Designing a nanobody against a polymer-forming cytoskeletal protein

The chemical problem at this site is that exposed isoleucines sit among arginines, lysines and aspartates. A binder has to cover greasy side chains while compensating any charges it strips of water. The target is a polymer-forming cytoskeletal protein from Desulfuromonadales, and the binder is a nanobody. All structures and binding effects here are inferred by computation, with nothing measured.

Target sequence: MGRKEKKSSPKDTSIQSGEIRAFLGEGSKFEGTLVFDDIVRMDGHFQGSVTSTDTLIAGHSAQIQADIKVGTLILSGSFKGTIEARNKVELRAPAVVEGTIQTPVLVVEEGVVLNSSITMPTGQADFAGTAGATE

Starting nanobody: EVQLVESGGGLVQPGGSLRLSCAASGFTSDDYADHWVRQAPGKGLEWIGRILDEYALKYAPSLKSLVTISRDNSKNTLYLQMNSLRAEDTATYYCVRIDFLDGGGSLVHWGQGTTVTVSS

Numbering is sequential along each chain, without an antibody scheme. Initially, the binder's Phe100 in CDR3 rests against target Ile20, Ile39 and Ile57 and makes a backbone hydrogen bond to Arg41. In CDR2, Leu52 covers target Ile39 and Thr55, while Arg50 pairs with target Asp38 and Asp54. Each variant is made from and compared with the working design, meaning the best so far.

Lys58Arg/Phe100Asp/Val108His underperforms badly in silico. No reliable complex emerges. Arginine keeps the charge that pairs CDR2's Lys58 with target Asp38, and Val108 has no stable contact to lose. The likeliest culprit is Asp100, which would press a carboxylate against the target's isoleucines.

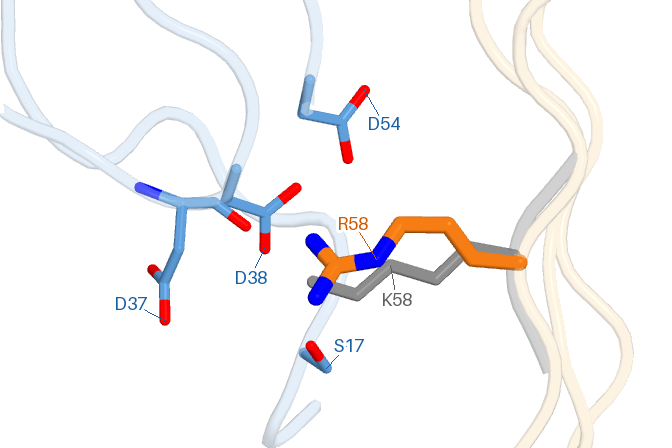
Lys58Arg is overlaid on the earlier pose, with the old side chain gray, the new one orange and target Asp37, Asp38 and Asp54 blue. Here and below, any dashes link polar atoms that lie close in one sampled model; a bond that most other predictions lack is treated as absent in the text.

With Phe100Gly/Leu101Arg, predicted binding is greatly reduced. The nanobody cannot be placed with confidence. Leu101 only grazes the target, whereas Gly100 removes a well-packed ring and probably loosens CDR3, though the substitutions cannot be judged separately.

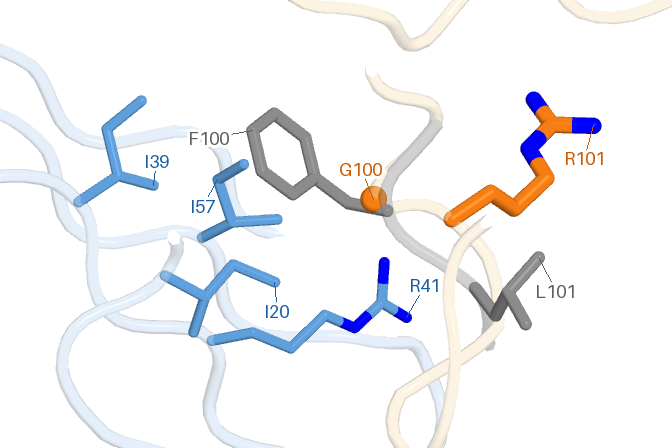
Phe100Gly/Leu101Arg is overlaid on the earlier pose beside target Ile20, Ile39, Arg41 and Ile57.

The predicted effect of Ala56Lys/Val96Thr/Phe100Val is strongly negative. Again there is no trustworthy pose. Valine is hydrophobic but may be too short to replace Phe100. The variant also adds charge to CDR2 and polarity where Val96 meets target Ile15, and either could contribute.

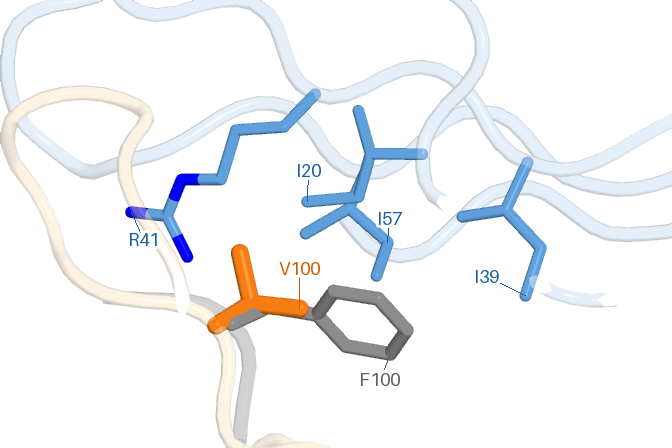
Phe100Val is superimposed on the earlier pose with target Ile20, Ile39, Arg41 and Ile57.

Ala56Ser/Ile98Val/Ser106Thr leaves predicted binding essentially unchanged. Ser56 gains a hydrogen bond to target Asp54, while the CDR3 substitutions give up only glancing contacts. Binder Tyr55 loses its backbone hydrogen bond to target Asn87 and its packing against Val105, perhaps offsetting the gain. The starting sequence remains the working design.

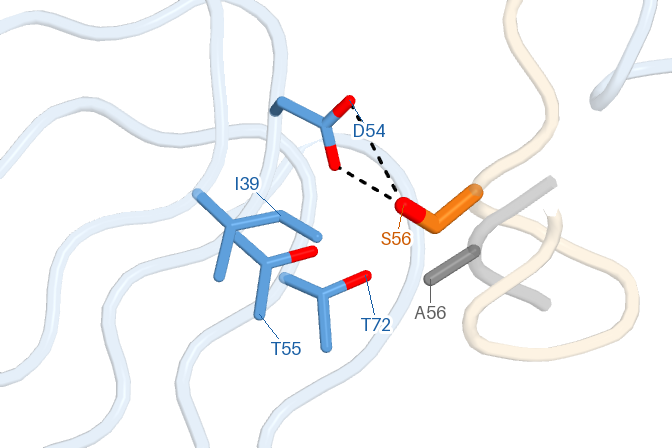
Ala56Ser is shown with target Ile39, Asp54, Thr55 and Thr72.

Asp102Ser/Gly104Ser/Val108Pro underperforms in silico. In CDR3, Asp102 has a salt bridge to target Arg41 and a hydrogen bond to His60, and serine merely brushes those residues. The pose shifts, and position 104 loses its backbone hydrogen bond to target Asp43. These losses apparently outweigh any relief of repulsion between Asp102 and that aspartate.

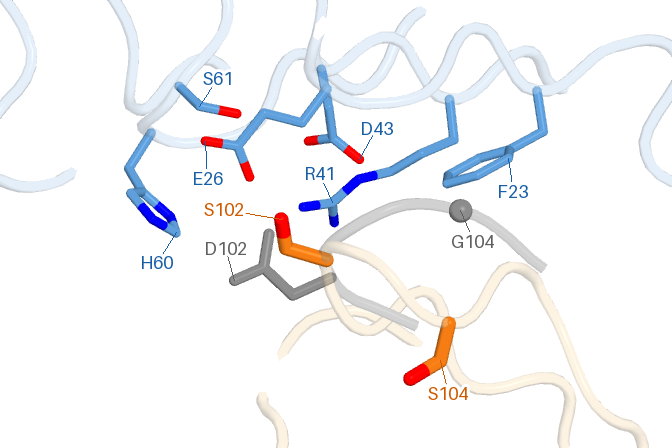
Asp102Ser/Gly104Ser appears with target Arg41, Asp43 and His60.

For Ile98Glu/Asp102Glu/Gly105Pro, the predicted effect is positive. In a shifted pose, Glu102 keeps the salt bridge and hydrogen bond, lies against target Arg41 and His60, and no longer crowds Asp43. Its extra methylene plausibly places the charge better. Pro105 skims target Phe23 and may stiffen the loop, while Glu98 has no stable partner. All three substitutions enter the working design.

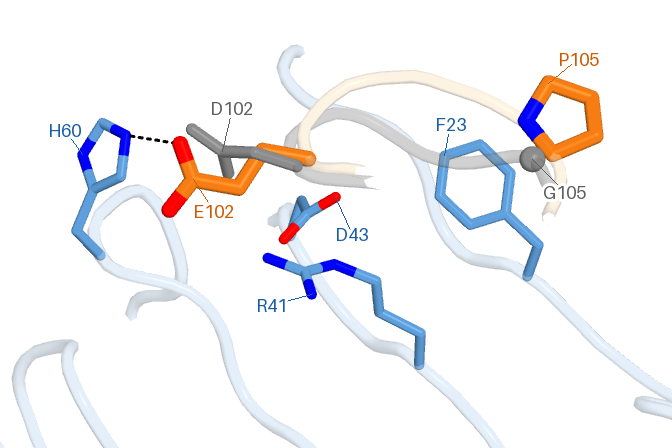
Asp102Glu/Gly105Pro is drawn with target Phe23, Arg41, Asp43 and His60.

Leu52Asn/Tyr55Trp/Phe100Tyr sharply reduces predicted binding. Without a dependable complex, the cause is uncertain. Asn52 would bring a polar amide against target Ile39, Trp55 would add bulk beside target Lys88 and Val105, and Tyr100 would need room for its hydroxyl.

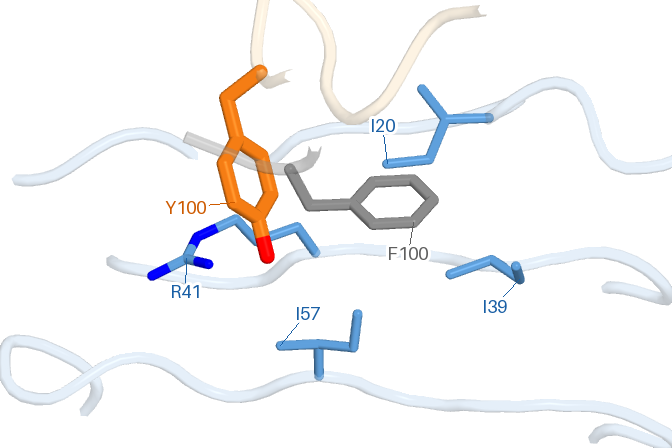
Phe100Tyr is overlaid on the earlier pose near target Ile20, Ile39, Arg41 and Ile57.

Ala56Ser/Glu102Ser/Ser106Thr has a negative predicted effect. Ser102 still hydrogen-bonds to target His60 but loses glutamate's packing and its salt bridge to Arg41. As the pose moves, Asp31 in CDR1 also loses its bridge to that arginine. New hydrogen bonds from Ser56 to target Asp54 and Thr55 seem insufficient compensation, and Thr106 makes no lasting contact.

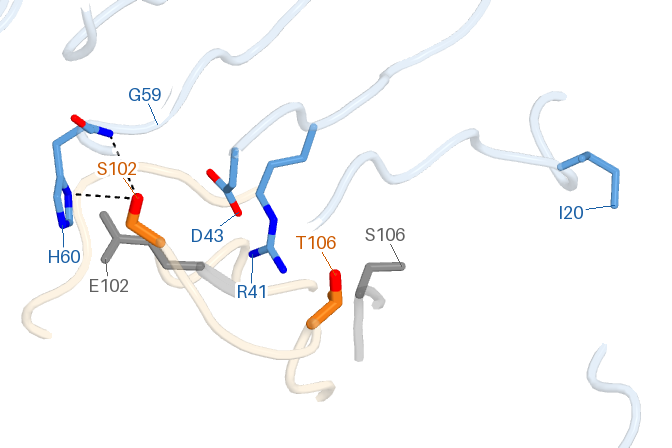
Glu102Ser/Ser106Thr is shown beside target Ile20, Arg41, Asp43 and His60.

Val96Met/Phe100Tyr/Val108Glu outperforms the working design in silico and replaces it. Tyr100 preserves the packing against target Ile39 and Ile57 and the backbone hydrogen bond to Arg41. Position 96 loses contact with target Ile15, Glu108 only grazes target Lys11 and Ile15, and the shifted pose lets Glu102 hydrogen-bond to target Ser61 while nearing Glu26 and Asp43. These contacts do not clearly explain the gain. Tyrosine is evidently tolerated, however, which points suspicion for the earlier setback toward Leu52Asn or Tyr55Trp.

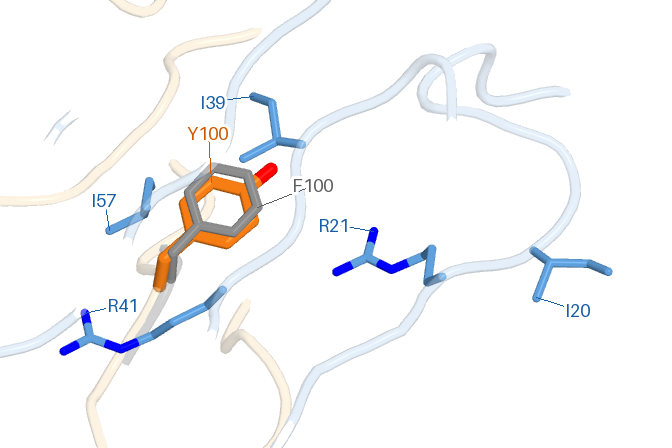
Phe100Tyr appears among target Ile20, Arg21, Ile39, Arg41 and Ile57.

With Lys58Asp/Glu98Trp/Glu102Lys, the predicted effect is heavily negative. No convincing pose is found. In the working design, Lys58 donates a hydrogen bond to the backbone of target Asp37, which aspartate cannot do, and Glu98 now has a salt bridge to target Arg21, which tryptophan cannot keep. Lys102 might suit target Glu26 and Asp43, but Arg41 is also nearby.

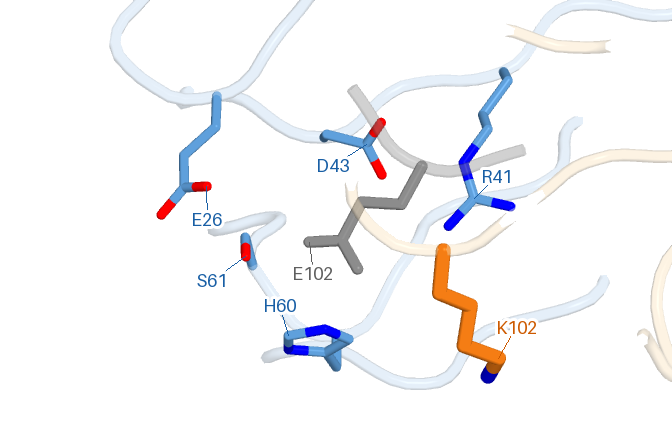
Glu102Lys is superimposed on the earlier pose with target Glu26, Arg41, Asp43 and His60.

Tyr100Asn/Glu108Asp underperforms by a wide margin in silico. The complex again cannot be modelled confidently. Shortening the peripheral Glu108 is a mild change, so the more probable cause is trading the ring over target Ile39 and Ile57 for a small polar amide.

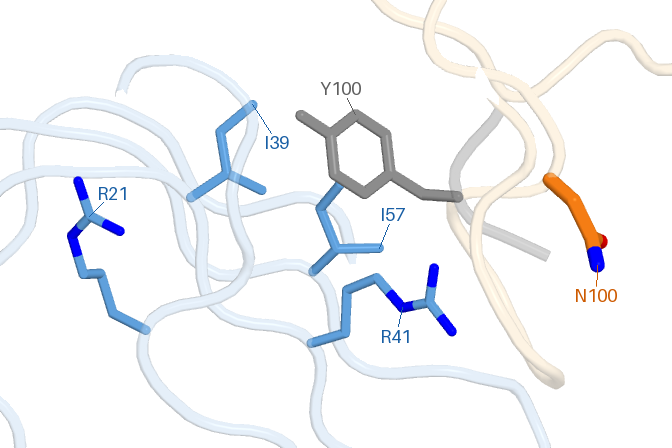
Tyr100Asn is drawn with target Arg21, Ile39, Arg41 and Ile57.

For Tyr55Thr/Leu101Tyr, predicted binding is reduced. The pose shifts, and Thr55 keeps the backbone hydrogen bond to target Asn87 but loses the packing against Lys88 and Val105. A ring can lie along lysine's hydrocarbon stem, which threonine is probably too short to do. Tyr101, like leucine, only brushes target Arg41.

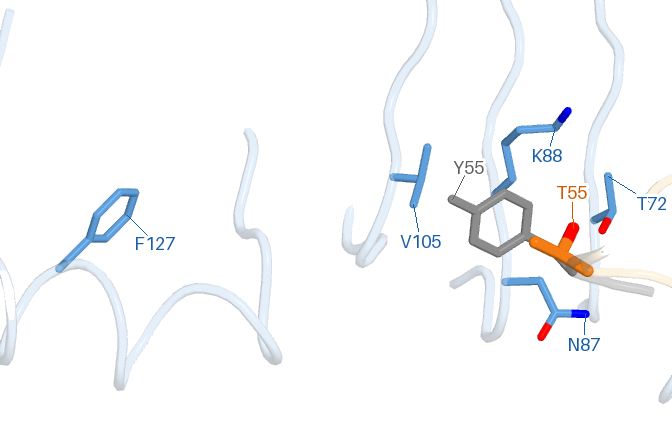
Tyr55Thr is shown near target Asn87, Lys88 and Val105.

Leu52Phe/Ala56Ser improves predicted binding and becomes the working design. Leu52 by this stage packs only against target Ile39, whereas phenylalanine also reaches Thr55, Ile57 and Ile74. Ser56 hydrogen-bonds to target Asp54. The gain comes despite losing the salt bridge from Asp53 to target Lys88 and the backbone bond from Tyr55 to target Asn87. Broader hydrophobic coverage is the likelier explanation, since earlier Ser56 variants bring no gain, but neither substitution is tested alone.

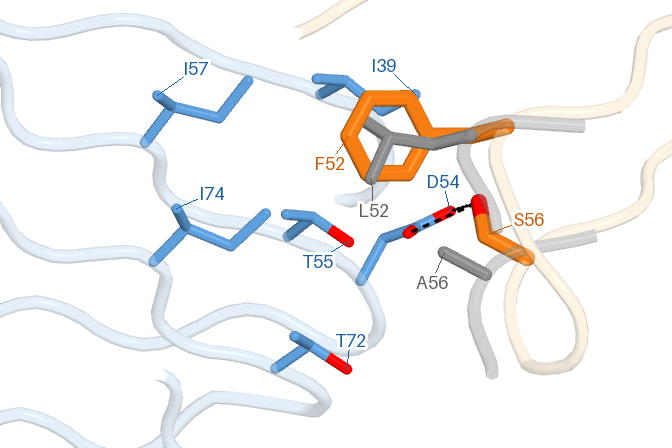
Leu52Phe/Ala56Ser appears with target Ile39, Asp54, Thr55, Ile57 and Ile74.

Arg50His/Phe52Val/Glu102Tyr underperforms in silico. His50 still rests on target Ile39 but exchanges the salt bridges to Asp38 and Asp54 for a hydrogen bond to Asp54. Val52 scarcely reaches the hydrophobic patch. In the altered pose, Tyr102 lies against target Glu26, Asp43, His60 and Ser61, which apparently does not repay the CDR2 losses.

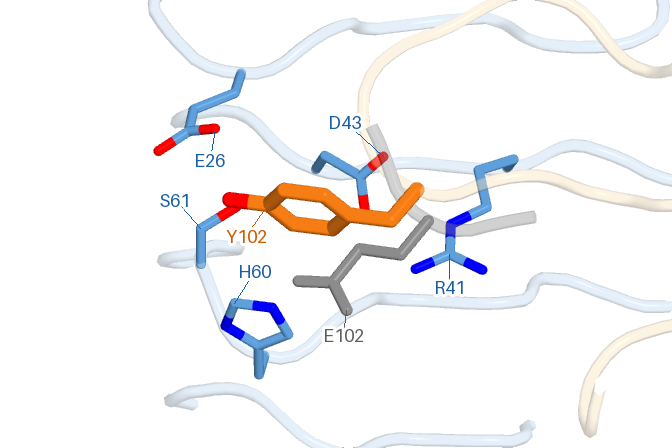
Glu102Tyr is drawn beside target Glu26, Asp43, His60 and Ser61.

The predicted effect of Asp30Glu/Tyr55Gln/Gly103His is negative. The pose moves, and Glu30 in CDR1 gains a salt bridge to target Arg92. However, Gln55 loses the packing against target Lys88, and position 103 trades a backbone hydrogen bond to target Asp43 for a hydrogen bond to Glu26. Losing either the ring or glycine's backbone freedom could be responsible.

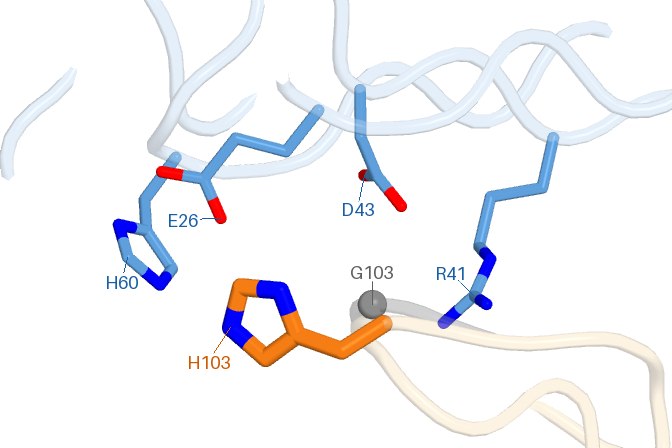
Gly103His is shown with target Glu26, Arg41, Asp43 and His60.

The best design overall carries Leu52Phe/Ala56Ser/Val96Met/Ile98Glu/Phe100Tyr/Asp102Glu/Gly105Pro/Val108Glu. It far outperforms the start in silico, with a confidently modelled interface.

Final sequence: EVQLVESGGGLVQPGGSLRLSCAASGFTSDDYADHWVRQAPGKGLEWIGRIFDEYSLKYAPSLKSLVTISRDNSKNTLYLQMNSLRAEDTATYYCMREDYLEGGPSLEHWGQGTTVTVSS

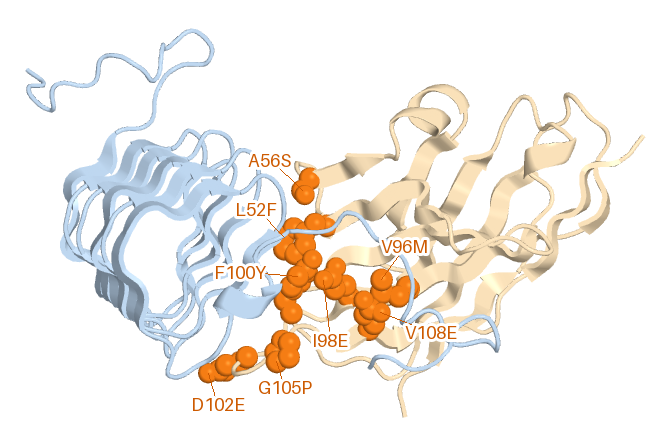
The whole final complex shows the target in pale blue and the binder in pale orange, with side chains that differ from the start as orange spheres.

The predictions favor a binder that covers the target's isoleucines with aromatic rings: phenylalanine or tyrosine at position 100 over target Ile39 and Ile57, and phenylalanine at 52 extending to target Thr55 and Ile74. Tyrosine at 55 adds packing against target Asn87 and Lys88. Around that core, they favor Arg50 facing target Asp38 and Asp54, Lys58 at the backbone of target Asp37, Glu98 facing target Arg21, Glu102 along target Arg41 and His60, and Gly103 offering its backbone to target Asp43.

They disfavor small or nonaromatic residues at 52, 55 and 100, serine at 102, and combined charge reversals at 58 and 102. Because substitutions always come in groups, these preferences are inferences. Still, new polar contacts at the rim repeatedly fail to rescue predicted binding when established packing is lost.